The MAM domain of human nephronectin poses a problem of mixed chemistry. The site considered here is built largely of β-strands, where backbone groups that need hydrogen-bond partners lie among nonpolar side chains and charged ones. A binder has to suit all of these with a single surface.

The target sequence is: HSCNFDHGLCGWIREKDNDLHWEPIRDPAGGQYLTVSAAKAPGGKAARLVLPLGRLMHSGDLCLSFRHKVTGLHSGTLQVFVRKHGAHGAALWGRNGGHGWRQTQITLRGADIKSVVFKGEKRRGHTGEIGLDDVSLKKGHCSE

The starting design, an 84-residue minibinder, is: LKSYNPFKVILENGLKLIKHKISGNKIYLLVKRDGLYVEIRDTGDISIEEIEDMIENAKEGAKKDPYNKKVIKDLKKLLKKKKQ

Predicted structure:
């Protein structure tokens, strides 16, 4: 399962009733990626992007791979969670600040994972960008 | 905002760091949580500011988990290379 977001969300679901949203944006170099909308409310707000695993729940290890960009002093936070039985655990990975695109691979272990969640969080005044691209979720351990 | 990075995630969520490798633009972490292992591989350009923040988070983590001292040593090596 892979998505470069050029032609849609590939089964990833933007969670409704969030104050912020993951939105497609065109890359000047070509193609598209997802970005988190600007915060308009005074408090901290989030956008969640969810992939229900379905038949992947029968797998042993899963490899989550994604490219991400979190820029500026006031970019907000990008985090990865898994859901089991509808509840979040603690974040498995996160980033705020820095430069440019990086690639992260996470081996997820657990036969009872129901979904994977990308959470982007911003507050009013946060002017940086949170970007997400080239997401894949495949059976097995992430390779070197 | 303070920098948020894999070591901050470890510190904030009580994860135990089992193994690491830091070389060039690559960071590998193996962490344990509630009997489960999670492997994390980050690849890409890492700024001086990001390395400095990782060191600070690892120093805080060393108060609970001495393994972070090994991580600090390697992060300081990476920082020295970046400043050359």
């Amino acid at each position: 399962h892979s998505c470069n977001f050029d032609h849609g969300l590939c089964g990833w679901i933007r969670e409704k009733d969030n104050d912020l949203h993951w939105e497609p944006i065109r890359d000047p170099a070509g193609g598209q990626y997802l970005t988190v909308s600007a915060a308009k409310a005074p408090g901290g707000k989030a956008a969640r992007l969810v992939l229900p695993l379905g038949r992947l729940m029968h797998s042993g290890d899963l490899c989550l791979s994604f490219r991400h960009k979190v820029t500026g002093l006031h970019s907000g936070t990008l985090q990865v969670f898994v859901r089991k039985h509808g509840a979040h655990g603690a974040a498995l990975w996160g980033r705020n600040g820095g430069h440019g695109w990086r690639q992260t691979q996470i081996t997820l272990r657990g036969a009872d994972i129901k979904s994977v969640v990308f959470k982007g969080e911003k507050r009013r005044g946060h002017t940086g960008e949170i970007g997400l691209d080239d997401v894949s979720l495949k059976k097995g351990h992430c390779s070197e | 905002l303070k920098s948020y990075n894999p070591f901050k995630v470890i510190l904030e969520n009580g994860l135990k760091l089992i193994k690491h490798k830091i070389s060039g633009n690559k960071i590998y972490l193996l962490v344990k949580r509630d009997g489960l292992y999670v492997e994390i591989r980050d690849t890409g350009d890492i700024s001086i500011e990001e390395i400095e923040d990782m060191i600070e988070n690892a120093k805080e983590g060393a108060k609970k988990d001495p393994y972070n001292k090994k991580v600090i040593k390697d992060l300081k090596k990476l920082l020295k290379k970046k400043k050359q």

All structures and changes in binding described here are computed predictions, not experimental observations.

## Design 1: Arg41Asn

When Arg41Asn is modeled, the complex is about as stable as before, and the starting design stays. Either residue, in binder strand 3, forms a backbone hydrogen bond with target Gln105, which may explain the tolerance, although the pose shifts.

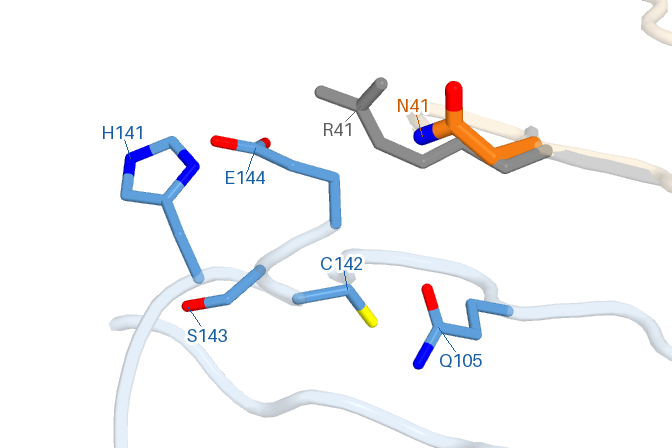
Arg41Asn, with the old side chain gray, the new one orange, and target residues including Gln105 and His141 blue. In every panel, a dashed line is a polar contact in that particular model; some don't hold up in repeat predictions, and the text doesn't count them.

## Design 2: Tyr4Asp + Leu36Asp

With Tyr4Asp + Leu36Asp, the predicted hold on the target loosens greatly. Binder Tyr4, in the N-terminal loop, originally lies against target Thr77, Gln79 and Gly94 through Asn96, while Leu36 in binder strand 3 only grazes target Arg109. The variant cannot be placed reliably, and neither new carboxylate can be singled out as the cause.

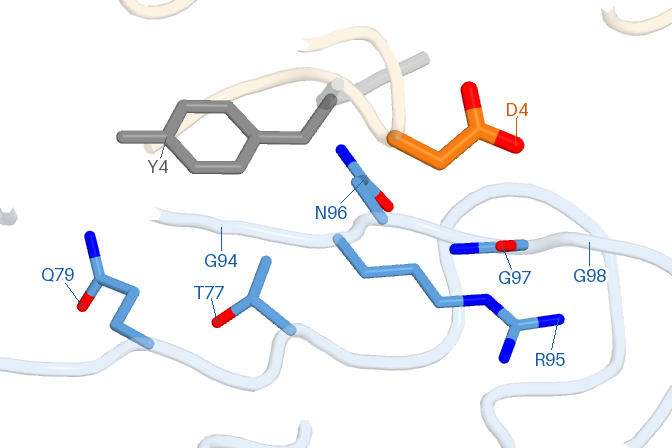
Tyr4Asp with target Thr77, Gln79 and Gly94 through Gly98.

## Design 3: Arg33Asp

The Arg33Asp mutant looks, in the prediction, like a large step backward. Arg33 in binder strand 2 rests on target Ala90 and hydrogen-bonds to its backbone; with aspartate, no dependable pose emerges. A short carboxylate probably supplies neither the reach nor the packing surface of arginine.

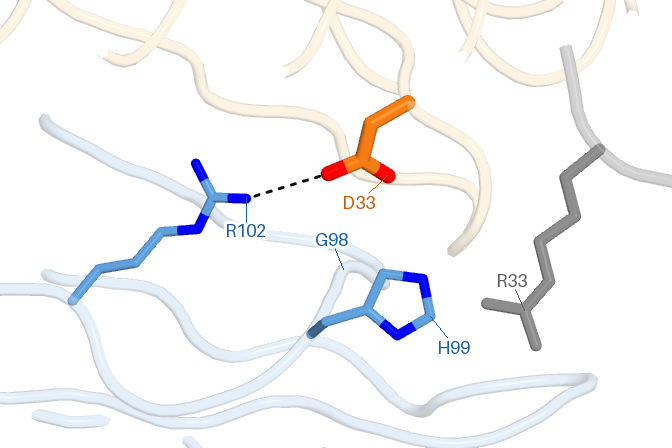
Arg33Asp, with the old binder laid onto the new pose, and target Gly98, His99 and Arg102.

## Design 4: Tyr4Glu + Val9Leu

The model says Tyr4Glu + Val9Leu leaves the interface about as strong, and the pair is not kept. Binder Glu4 gives up target Thr77 and Gln79 but retains Asn96 and reaches His74. In binder helix 1, Leu9 keeps target Ala91 and Trp93 while trading Leu92 for Gly94. Gains and losses may cancel.

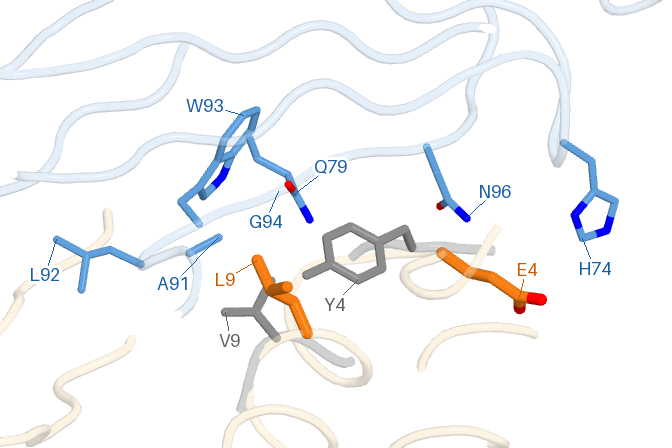
Tyr4Glu + Val9Leu with target His74, Gln79, Ala91 through Gly94, and Asn96.

## Design 5: Arg33Phe

When Arg33Phe is modeled, the complex is stabilized, making this the best design so far. The arginine's contacts with target Ala90 give way to ring packing against target Leu92, and binder Asn13 gains a hydrogen bond to the backbone of target Ala91. An aromatic ring plausibly suits this nonpolar patch better than a charge does.

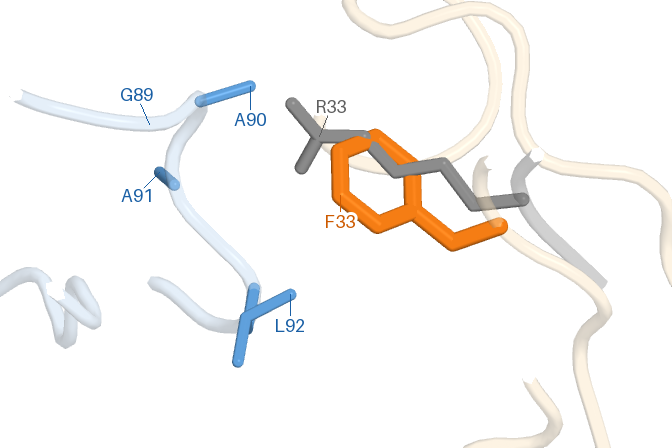
Arg33Phe with target Gly89, Ala90, Ala91 and Leu92.

## Design 6: Asp42Met

With Asp42Met, the computed hold loosens. Asp42 in binder strand 3 hydrogen-bonds to target Trp93 and Thr104, whereas methionine merely rests against the threonine. Nonpolar bulk seems a poor exchange for a well-placed hydrogen-bond acceptor, and aspartate stays.

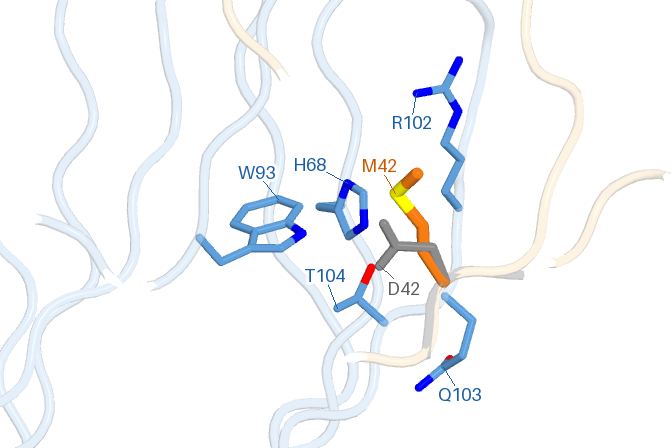
Asp42Met with target His68, Trp93 and Arg102 through Thr104.

## Design 7: Tyr4Asp

The Tyr4Asp mutant is predicted to be a step backward. Binder Asp4 preserves the backbone bonding to target Asn96 and still meets Thr77 and Arg95, but loses both packing and a hydrogen bond with target Gln79. It is probably too short to span the surface that tyrosine covers.

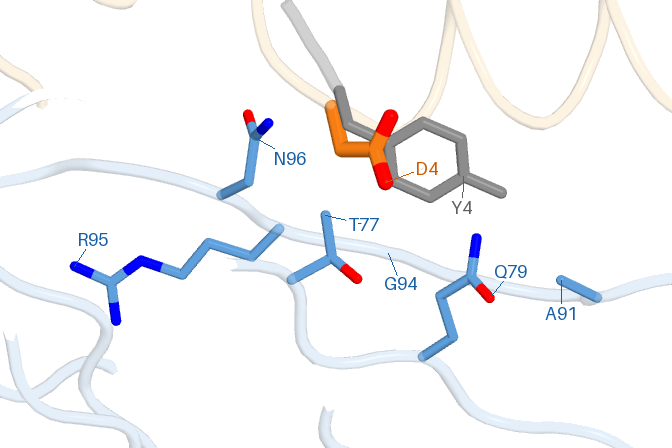
Tyr4Asp with target Thr77, Gln79, Ala91 and Gly94 through Asn96.

## Design 8: Glu39Leu

The model says Glu39Leu greatly weakens the interface. Glu39 in binder strand 3 pairs its backbone with target Thr107 and forms a salt bridge with target Arg109. Leucine cannot supply that charge, a likely cause of the loss, though its own pose is too uncertain to interpret.

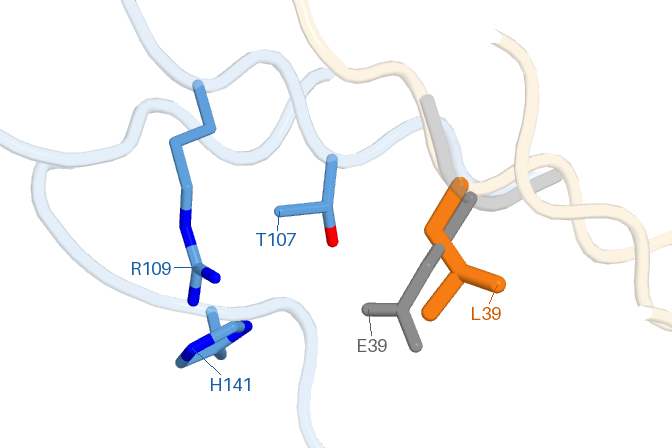
Glu39Leu with target Thr107, Arg109 and His141.

## Design 9: Tyr4Trp + Asn13Trp

When Tyr4Trp + Asn13Trp is modeled, the complex is destabilized. Binder Trp4 settles on target Trp93 and Arg95, abandoning the hydrogen bonds to Gln79 and Asn96. In binder helix 1, Trp13 reaches target Phe81 but loses the bond to the backbone of Ala91. Larger rings apparently do not repay the lost polar contacts, though their separate effects are unknown.

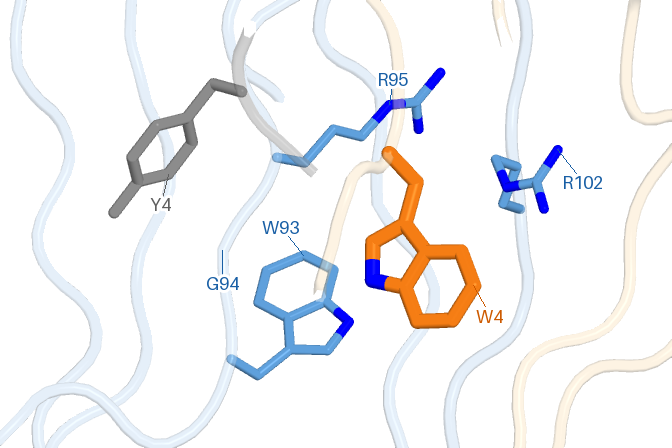
Tyr4Trp, with the old binder laid onto the new pose, and target Trp93, Gly94, Arg95 and Arg102.

## Design 10: Leu1Met

With Leu1Met, the predicted hold loosens. The binder's terminal leucine has no lasting contact, whereas methionine engages target Leu73 and His74. Elsewhere, binder Gly44 and Asp45 lose backbone hydrogen bonds to target Arg102, so the local gain may be outweighed at a distance.

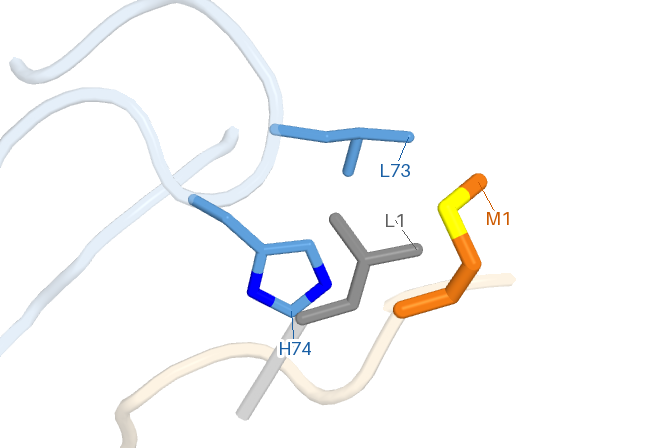
Leu1Met with target Leu73 and His74.

## Design 11: Ile46Leu

The Ile46Leu mutant looks like an even trade in the model and is not kept. Ile46, in a binder loop, lies against target Arg102, which leucine only brushes. New contacts at the binder's N-terminus may offset the packing lost here and at target Leu92 and Ile106.

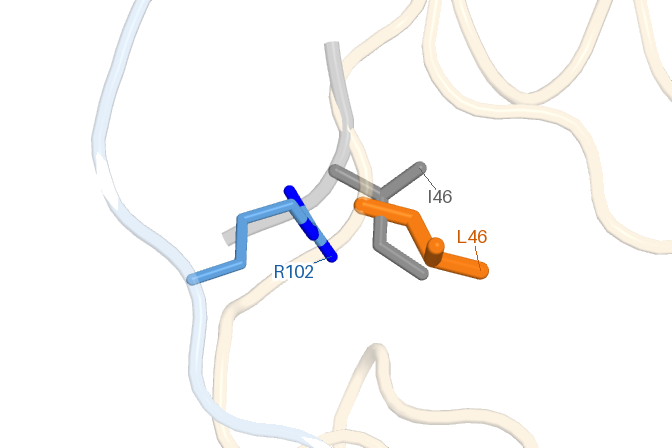
Ile46Leu, with the old binder laid onto the new pose, and target Arg102.

## Design 12: Pro6Leu

The model says Pro6Leu strengthens the interface, and it joins Phe33 in the best design so far. Proline in binder helix 1 scarcely reaches target Trp93 and Gly94, while leucine rests against the tryptophan. The longer aliphatic side chain probably buries more of that aromatic surface.

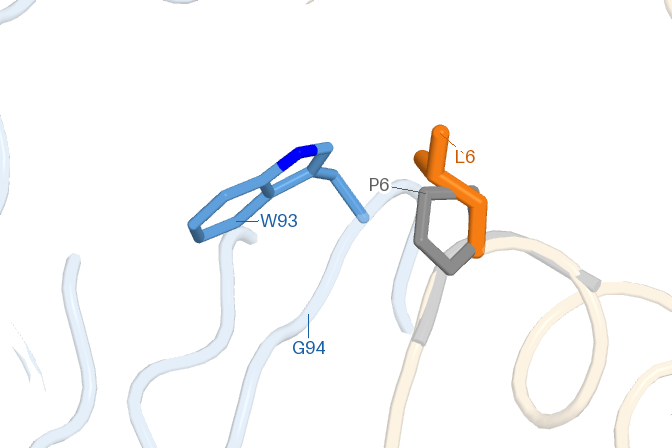
Pro6Leu with target Trp93 and Gly94.

## Design 13: Lys2Ala + Tyr4Asp

When Lys2Ala + Tyr4Asp is modeled, stability is essentially unaffected, and the pair is set aside. Both binder loop positions lose their bonds to target Asn96, and Asp4 sits on target Thr77, near the like charge of Glu121. New hydrogen bonds from binder Ser3 to target Asn96, and from binder Leu6 to target Gly94, may compensate. The cost of losing the tyrosine thus appears to depend on context.

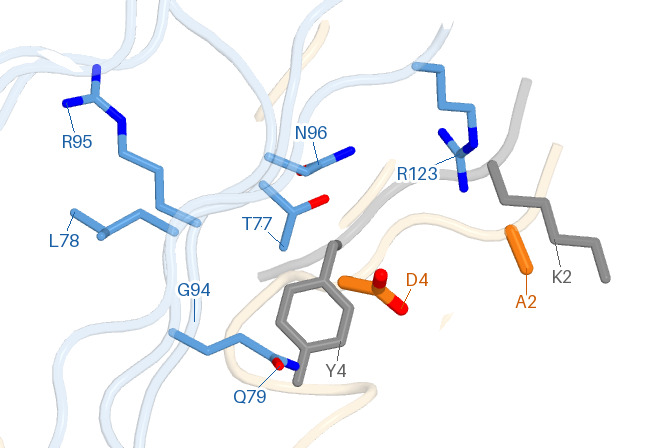
Lys2Ala + Tyr4Asp with target residues including Thr77, Gln79, Gly94 and Asn96.

## Design 14: Ile40Val + Tyr67His

With Ile40Val + Tyr67His, the computed hold loosens. Position 40 in binder strand 3 meets target Ile106 with either side chain, and position 67 in binder helix 3 has no persistent target contact before or after. These local contacts do not explain the result.

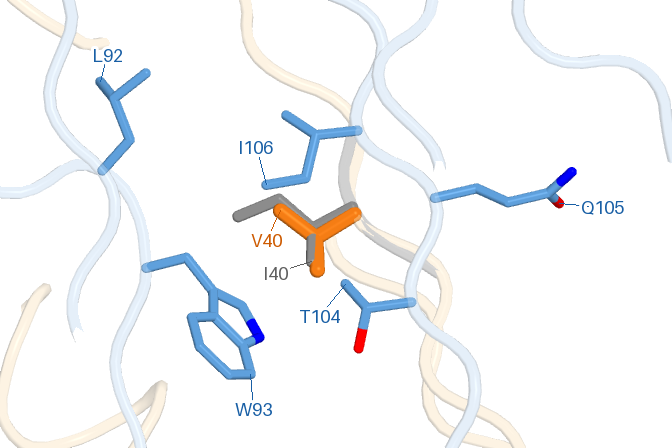
Ile40Val with target Leu92, Trp93 and Thr104 through Ile106.

## Design 15: Phe33Trp + Val38Ala

The Phe33Trp + Val38Ala mutant looks like an improvement in the prediction and becomes the best design so far. Where phenylalanine touches target Ala90 and Leu92, tryptophan spreads across Val82, Lys84, His88, Gly89 and Ala90. In binder strand 3, alanine largely gives up valine's contact with target Leu108. The small residue may make room for the large one, but their contributions are not separated.

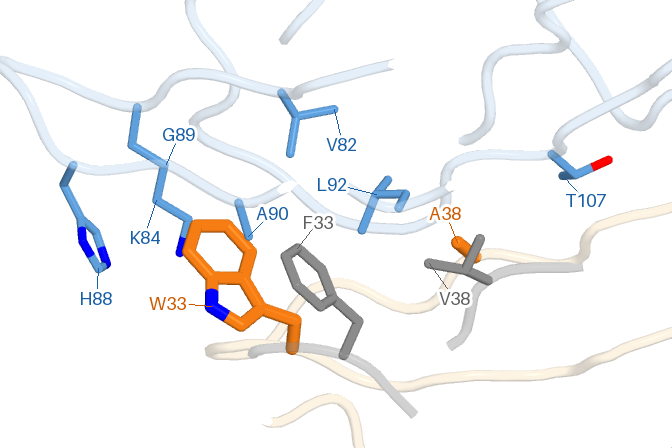
Phe33Trp + Val38Ala with target Val82, Lys84, His88 through Ala90, Leu92 and Thr107.

## Design 16: Trp33Tyr

The model says Trp33Tyr weakens the interface. Of the broad target patch under the tryptophan, tyrosine retains only Ala90, and binder Tyr4 also loses target Gln79. This single substitution suggests that the size of the indole matters, beyond aromatic character alone.

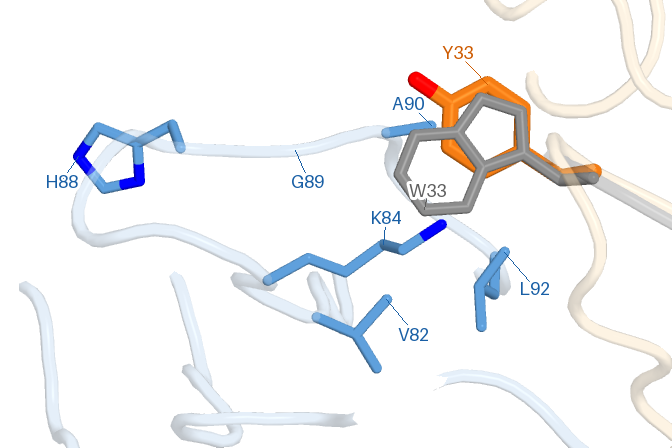
Trp33Tyr with target Val82, Lys84, His88 through Ala90, and Leu92.

## Design 17: Leu6Met + Ala38Leu

When Leu6Met + Ala38Leu is modeled, the complex is destabilized. Binder Met6 still lies on target Trp93, and binder Leu38 makes fuller contact with target Leu92 and Ile106. However, binder Val9 and Asn13 lose packing on target Ala91 and Ala90, respectively. Bulk at position 38 may displace neighboring contacts, although the methionine could also be responsible.

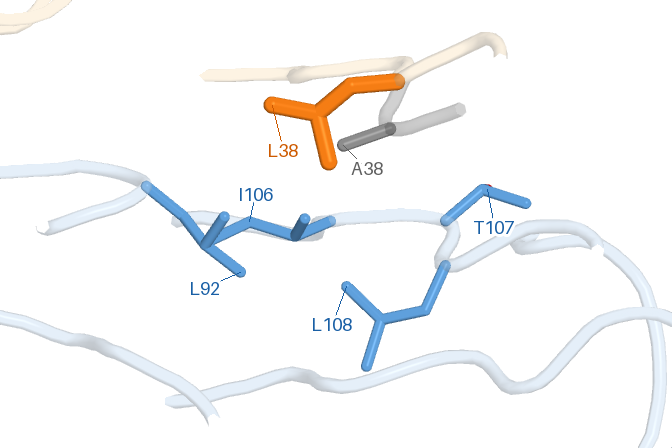
Ala38Leu with target Leu92, Ile106, Thr107 and Leu108.

## What the site asks of a binder

The best design overall is design 15, which differs from the start by Pro6Leu + Arg33Trp + Val38Ala. It is predicted to bind far better than the starting design, and its interface is modeled with confidence.

Its sequence is: LKSYNLFKVILENGLKLIKHKISGNKIYLLVKWDGLYAEIRDTGDISIEEIEDMIENAKEGAKKDPYNKKVIKDLKKLLKKKKQ

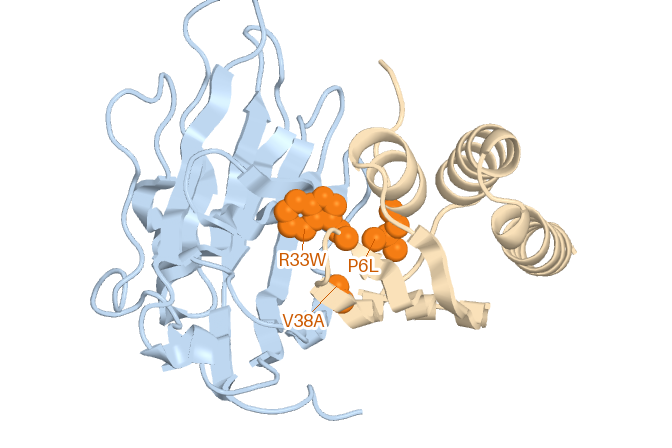
The whole final complex, with the target pale blue, the binder pale orange, and the substituted side chains Leu6, Trp33 and Ala38 as orange spheres.

The predictions favor an interface founded on strand pairing, with the backbones of binder residues 37, 39, 41 and 43 bonded to target Arg109, Thr107, Gln105 and Gln103. Acidic side chains support this pairing. Binder Asp34, Glu39 and Glu50 form salt bridges with target Lys84, Arg109 and Arg102, and binder Asp42 hydrogen-bonds to target Trp93 and Thr104.

Beside the paired strand, they favor a broad aromatic ring at binder position 33, accompanied by a small residue at 38, and leucine at 6 against target Trp93. Tyrosine at binder position 4 combines packing with hydrogen bonding, although acidic replacements break even in some combinations.

They disfavor aspartate at binder position 33 and nonpolar replacements for the acids at 39 and 42. Added bulk appears useful only where it covers more of the target without costing important contacts elsewhere.